Q: What chemical problem does this site pose?

A: The target, a DNA breaking-rejoining protein from Hyphomicrobiales, presents a mixed surface. A greasy helix lies near strands and loops where aromatic and methionine side chains mingle with charged groups. A binder has to cover the nonpolar parts while leaving polar groups with partners or access to water.

Q: Here is the target: MKRSMSRAAVCVLLAWLPSAAGAQKTQTVRFPAGPTGTTIEASVTGDSYADYKLAVRSGQVMRVTLDPETVYFNILPPGSEGEAIFIGSMEGGSFSGTLSMDGIYTIRVYQMGAAADEGRTRGFTIDVGVK

And the starting minibinder: MSEMEKELLKFVKKLKKADPYEMVELFLKMLEKIKNDPSLTKEEKLIFLKQALAVIKHRQGGTVPLKTFLEYKKIMGEVAQ

The two are predicted to dock like this:
């Protein structure tokens, strides 16, 4: 059965692009919602992502800080098709804001440019809180 | 290789050198080129618009800014009608 046709189509699209050769890898971790922050030390390699998922209620305030500056994070709202409400490569290494939707938000940590293209591994520390 | 395929390869090369704000600008220009290309059928335009989105997403952590995504959806809708 050809259940992976949409994945094959994405791979064909990306194979047309000299910077990628297939599906990107992700690492997914779920946080409990709460006012106490959580700090995680982890790493990201090449063009892979590290995804951190949080259950949130509308009106809660989320805070995210990422170090070092050579690694970036984006915040994707529930149900995202690729849109982000915060893009760290444009907006910096910290976020503090009131979230407008109920559901699972994703904090995606990634590399850009030469580090991603050359397959480098970078360590990072991310601190996340929801109140 | 079709002319629009060559344009997409140029877009990929430009994105590798662009800062994040330039990436959005290049993407929006690419969407307009595809939409307005008289040599493309409606179905070809829809395919190329989706490819352009995949290209910029790859460069920005699998995402685009929300406002940019809404403009993409608007153009997709205009082409599809």
């Amino acid at each position: 059965m050809k259940r992976s046709m949409s994945r094959a189509a994405v791979c064909v699209l990306l194979a047309w692009l000299p910077s990628a050769a297939g599906a990107q890898k992700t690492q997914t971790v779920r946080f409990p919602a709460g006012p106490t922050g959580t700090t995680i030390e982890a790493s990201v390699t090449g063009d892979s992502y590290a995804d951190y998922k949080l259950a949130v209620r509308s009106g809660q305030v989320m805070r995210v800080t990422l170090d070092p500056e050579t690694v970036y994070f984006n915040i994707l709202p529930p149900g995202s098709e690729g849109e982000a409400i915060f893009i760290g490569s444009m907006e910096g290494g910290s976020f503090s804001g009131t979230l407008s939707m109920d559901g699972i938000y994703t904090i995606r940590v990634y590399q850009m440019g030469a580090a991603a293209d050359e397959g480098r591994t970078r360590g990072f520390t991310i601190d996340v809180g929801v109140k | 290789m079709s002319e629009m395929e060559k344009e997409l390869l140029k877009f990929v090369k430009k994105l590798k050198k662009a800062d994040p704000y330039e990436m959005v600008e290049l993407f929006l220009k690419m969407l307009e080129k595809i939409k307005n290309d008289p040599s493309l059928t409606k179905e070809e335009k829809l395919i190329f618009l989706k490819q352009a989105l995949a290209v910029i997403k790859h460069r920005q952590g699998g995402t685009v800014p929300l406002k940019t995504f809404l403009e993409y959806k608007k153009i997709m809708g205009e082409v599809a009608q």

What kind of evidence is there?

A: The structures and the effect of each sequence change come from computational prediction, not measurement. Every substitution is in the binder, and each step is compared with the current lead, initially the starting design.

Q: What does R59K do?

A: It is predicted to destabilize the complex. Binder R59, in helix 3, forms a salt bridge with target D117, whereas lysine only grazes target D117 and M112. The charge is unchanged, so arginine's reach and broad guanidinium group probably matter.

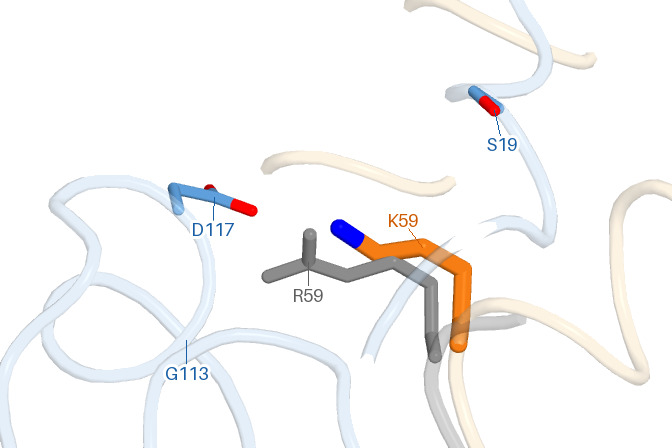
R59K near target S19, G113 and D117, with the old side chain gray, the new one orange and target residues blue. Only one of the repeated predictions is pictured each time, with dashes for its possible hydrogen bonds; a bond that most other predictions lack is treated as absent in the text.

Q: And Q60S, in the loop after helix 3?

A: The prediction is a less stable complex. Both residues hydrogen-bond to target N74 through their backbone, so the contacts leave the loss unexplained.

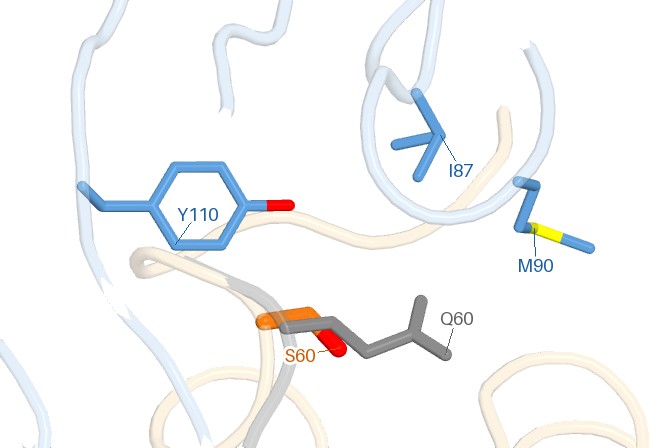
Q60S with target I87, M90 and Y110.

Q: What about T63S, in the same loop?

A: This is predicted to stabilize the complex, and it becomes the current lead. Serine keeps threonine's hydrogen bond to target N74 but gives up packing against target L76, G82 and A84. Binder G61 also loses its backbone hydrogen bond to target R108. Dropping the methyl group may ease a tight fit, though the contacts alone do not account for the gain.

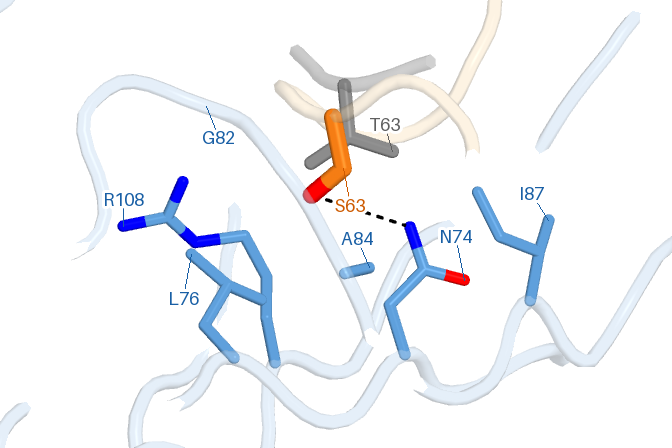
T63S among target N74, L76, G82, A84, I87 and R108.

Q: How does A54R+K57M fare in helix 3?

A: The pair is predicted to stabilize the complex and is carried forward. Binder A54 has no lasting contact, while arginine brushes target P18. Methionine trades lysine's hydrogen bond to the backbone of target E81 for packing against target G82. Binder F48 and Q51 also settle against target L13 and L17, respectively. Better nonpolar coverage may help, but neither substitution can be credited alone.

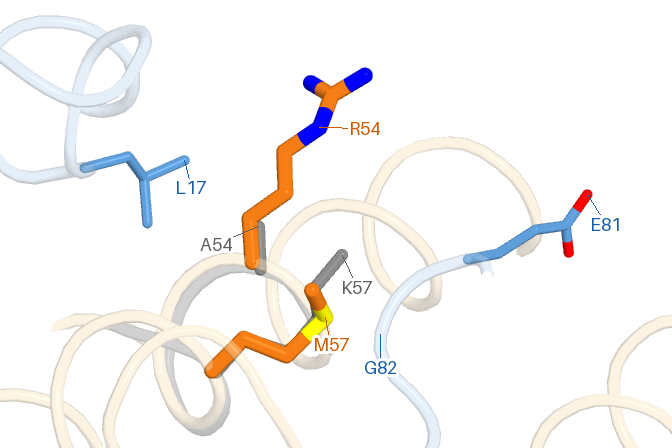
A54R+K57M with target L17, E81 and G82.

Q: What happens with V12P in helix 1?

A: Predicted stability is essentially unchanged, so the lead stays. Proline rests against target W16, where valine has no consistent contact. Binder L8 gains contacts with target V12 and W16, and binder E5 moves from target L13 to A8, while binder Q51 leaves target L17. These exchanges may cancel out.

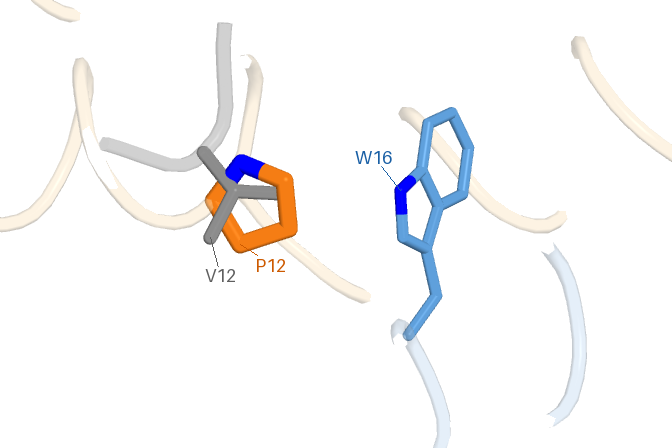
V12P beside target W16.

Q: And K73L, in helix 4?

A: It is predicted to leave stability about where it is, and is not kept. Lysine's salt bridge with target E81 disappears, and leucine finds no regular partner. Binder F69 also loses target E81, and binder E44 and F48 lose target M5. This ion pair seems dispensable, perhaps because water competes well for its charges.

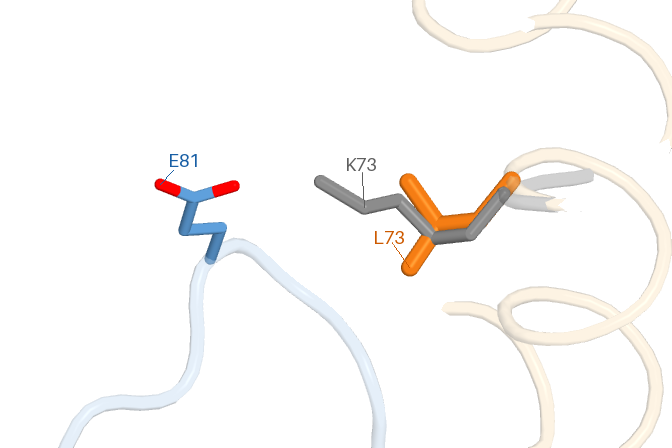
K73L near target E81.

Q: What does H58R do in helix 3?

A: No appreciable change is predicted, and histidine stays. It lies against target P18 and hydrogen-bonds to target D47, while arginine holds no steady contact. A nearby acid evidently does not guarantee a salt bridge, and the histidine's contacts appear to contribute little on balance.

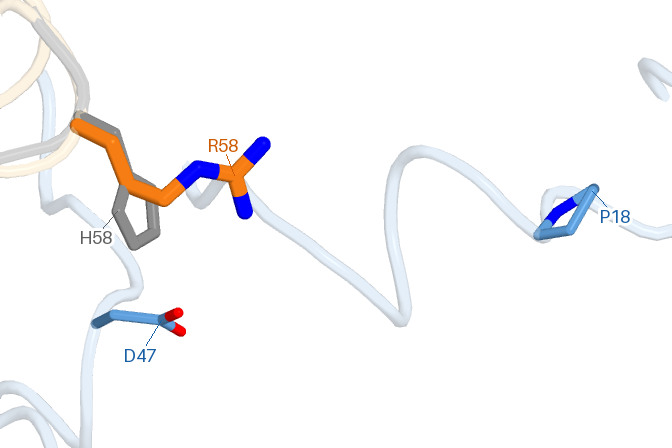
H58R with target P18 and D47.

Q: How about V12F+Q51L?

A: The complex is predicted to be about as stable as the current lead, which stands. Phenylalanine adds packing against target W16, and binder position 51, in helix 3, switches from target L17 to L13. Binder E5 and F48 lose target L13, with E5 now contacting target S6. The greasier side chains seem to redistribute contact without a net benefit.

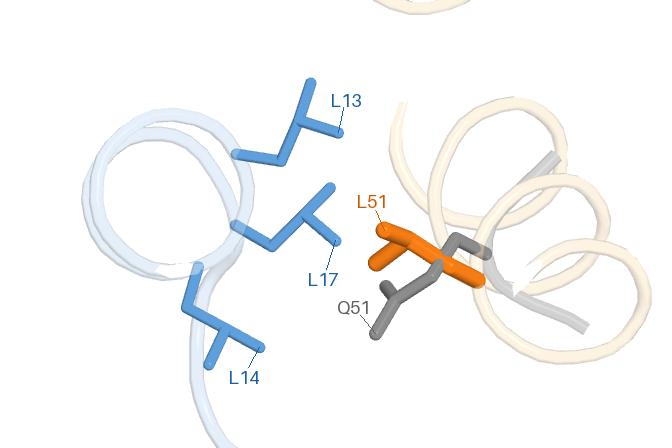
Q51L with target L13, L14 and L17.

Q: And K16R+Q51E?

A: This step is predicted to be roughly neutral and is set aside. In binder helix 1, arginine forms a salt bridge with target D117, where lysine has no stable partner. Glutamate loses glutamine's contact with target L17, and binder F48 leaves target L13. The new ion pair might offset the lost packing, or neither may matter much.

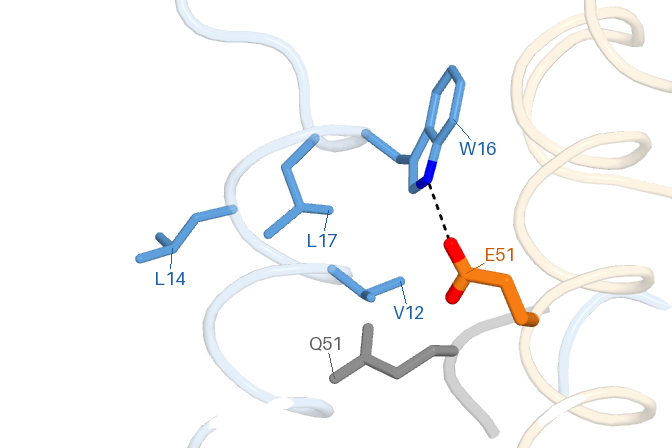
Q51E near target V12, L14, W16 and L17.

Q: What comes of Y21K+R59E?

A: Together they are predicted to destabilize the complex. Binder Y21, in helix 2, lies against target M90 and hydrogen-bonds to its backbone, whereas lysine hardly reaches it. Glutamate only skims target M112 and replaces the partner of target D117 with a like charge. That fits the R59K result, but each substitution's share is unknown.

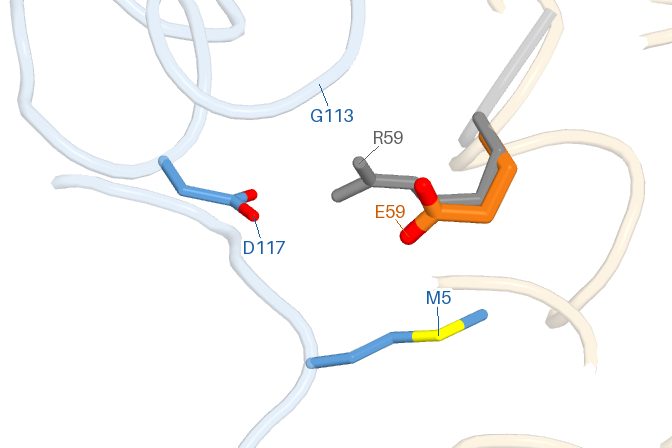
R59E with target M5, G113 and D117.

Q: What about K16I+Y21L?

A: Predicted stability falls. Neither residue at binder position 16 makes a lasting contact. Leucine lacks tyrosine's hydroxyl and makes only glancing contact with target M90, while binder E5 and E44 lose target L13 and M5, respectively. Losing the tyrosine is a plausible cause, although it is not changed alone.

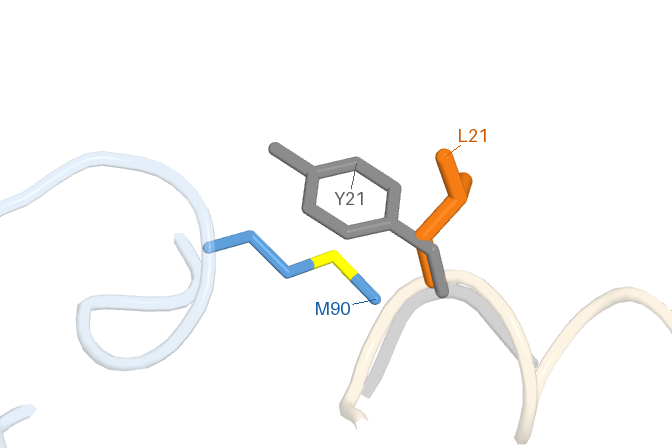
Y21L beside target M90.

Q: How does P20H+G61K turn out?

A: It is predicted to destabilize the complex severely. In the lead, binder P20 in helix 2 sits against target S89, and loop residue G61 lies lightly against target Y49, N74, R108 and Y110. The variant cannot be placed reliably, so its contacts are unknown. Crowding at either position is possible.

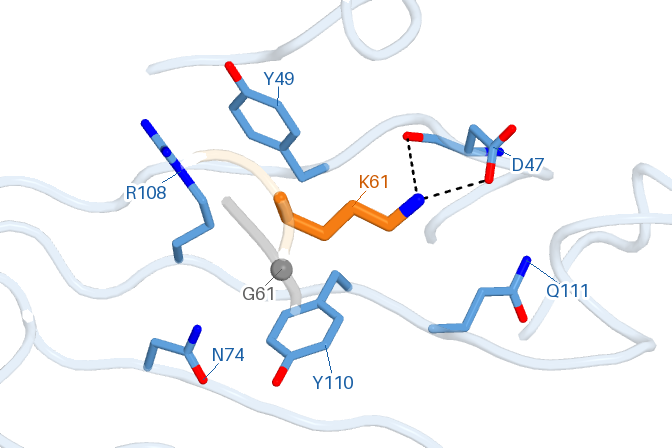
G61K among target D47, Y49, N74, R108, Y110 and Q111.

Q: And G62E, in that loop?

A: A more stable complex is predicted, making this the current lead. Glycine's backbone hydrogen bond to target Y49 gives way to packing against that residue and a backbone hydrogen bond to target R108. Binder G61 regains its own bond to R108, though binder E5, E44 and F48 lose contacts with target L13 or M5. The loop may simply be better seated, since no salt bridge with R108 appears.

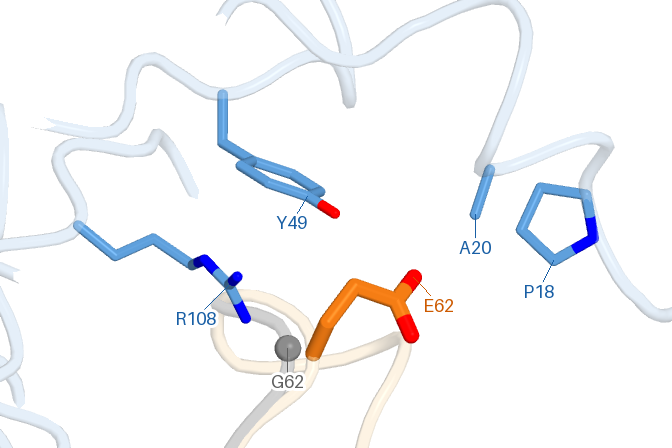
G62E with target P18, A20, Y49 and R108.

Q: What does E5L do in helix 1?

A: It makes little predicted difference and is not adopted. Glutamate touches target A9, and leucine touches target L13 instead. Leucine suits that greasy helix chemically, but swapping one contact for another apparently adds little.

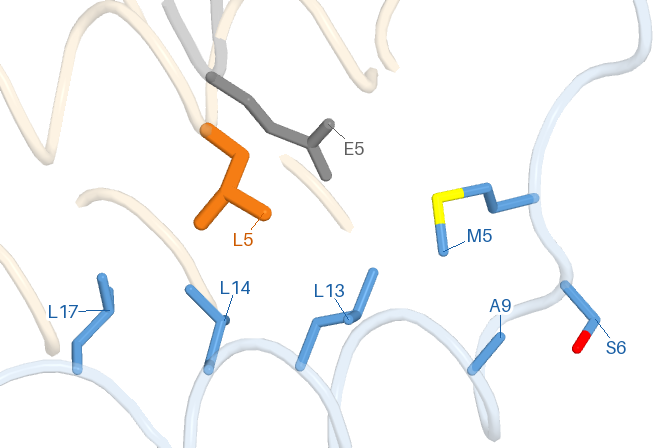
E5L near target M5, S6, A9, L13, L14 and L17.

Q: What about K16I+P20W?

A: This pair is predicted to destabilize the complex greatly. Isoleucine loses lysine's faint contact with target W16. Tryptophan keeps proline's contact with target M90 but loses target S89. Binder Y21 also loses its hydrogen bond to target M90, and binder M23 leaves target M112. The bulky ring may displace helix 2, though a contribution from K16I cannot be excluded.

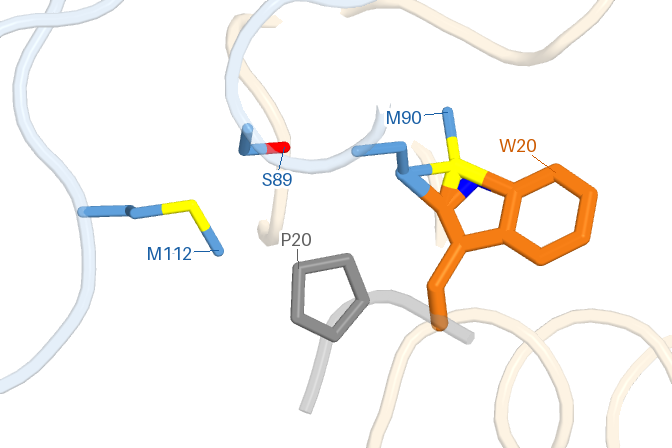
P20W with target S89, M90 and M112.

Q: And G61W?

A: A large drop in stability is predicted. Tryptophan keeps glycine's backbone hydrogen bond to target R108, adds one to the backbone of target D47, and presses against target Y49, Y110 and M112. However, the binder shifts. Its Q51 gains target L13, but its V12, M23 and H58 lose target W16, M112 and D47, respectively. The side chain seems to fit only by unseating the binder, which could also apply to lysine here.

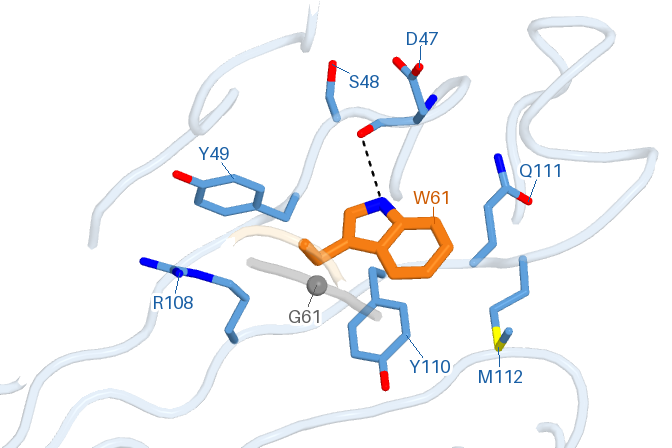
G61W among target D47, S48, Y49, R108, Y110, Q111 and M112.

Q: How does L9V fare in helix 1?

A: Stability is predicted to hold roughly level, and leucine stays. It nestles against target V12, L13 and W16, while the shorter valine just brushes target W16. That packing appears to bear little of the load.

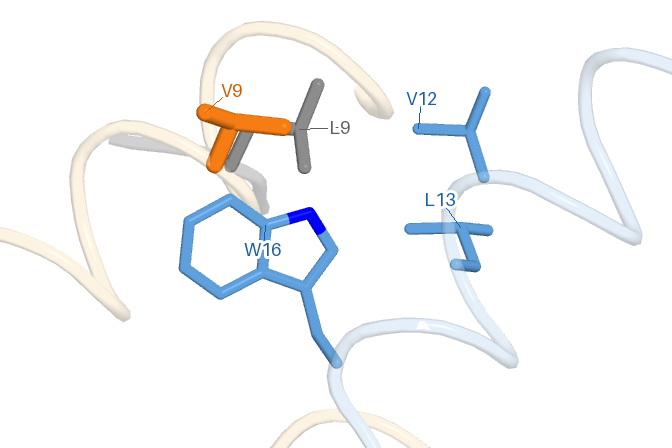
L9V with target V12, L13 and W16.

Q: And F69M, in helix 4?

A: The predicted effect is negligible, so the lead is unchanged. Phenylalanine lies against target E81 and E83, and methionine against target G82 and E83, while binder E44 regains target M5. Either nonpolar side chain seems able to cover this loop.

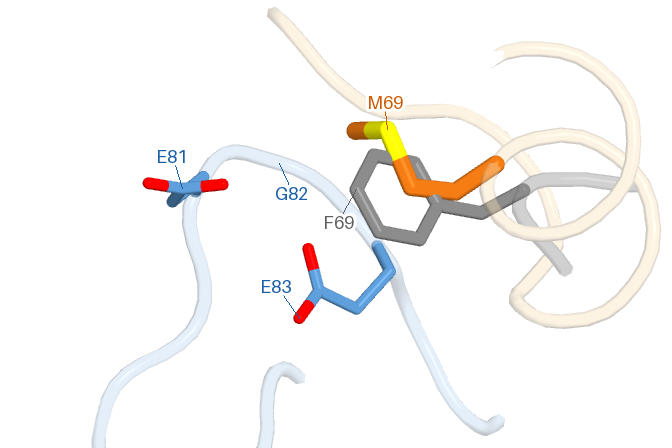
F69M beside target E81, G82 and E83.

Q: Which design is best overall?

A: The one carrying A54R+K57M+G62E+T63S. It is predicted to form a much more stable complex than the starting design, with a confidently modelled interface.

Its sequence is: MSEMEKELLKFVKKLKKADPYEMVELFLKMLEKIKNDPSLTKEEKLIFLKQALRVIMHRQGESVPLKTFLEYKKIMGEVAQ

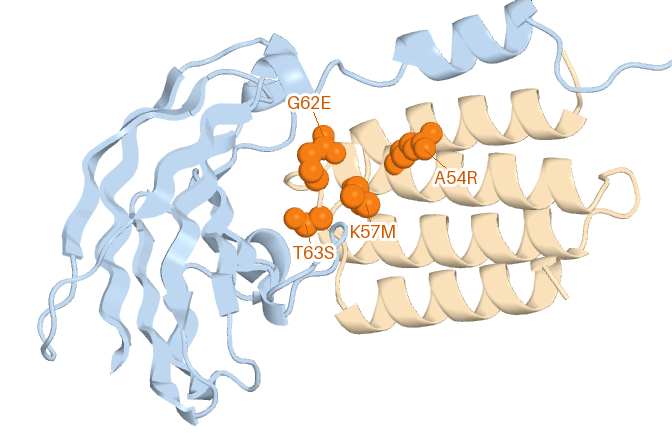
The final complex, with the target pale blue, the binder pale orange and side chains that differ from the start as orange spheres.

Q: What does this target want from a binder?

A: The predictions favor a closely fitted loop at binder positions 60 to 65, with backbone hydrogen bonds to target N74, R108, G82 and A84. They prefer glutamine over serine at 60, glycine at 61, glutamate against target Y49 at 62, and a small serine bonding to target N74 at 63.

Beside that loop, they favor binder R59 paired with target D117, and R54 with M57 as a pair. Binder P20 and Y21 against target S89 and M90 also look worth keeping, though that evidence comes from double substitutions.

Binder positions 5, 9, 12, 51, 58, 69 and 73 tolerate the changes tried, and extra greasiness toward the target's nonpolar helix brings no clear predicted gain. The things to avoid are bulk at binder position 61 and probably 20, replacing R59 even with lysine, and accepting new local contacts at the cost of the overall fit.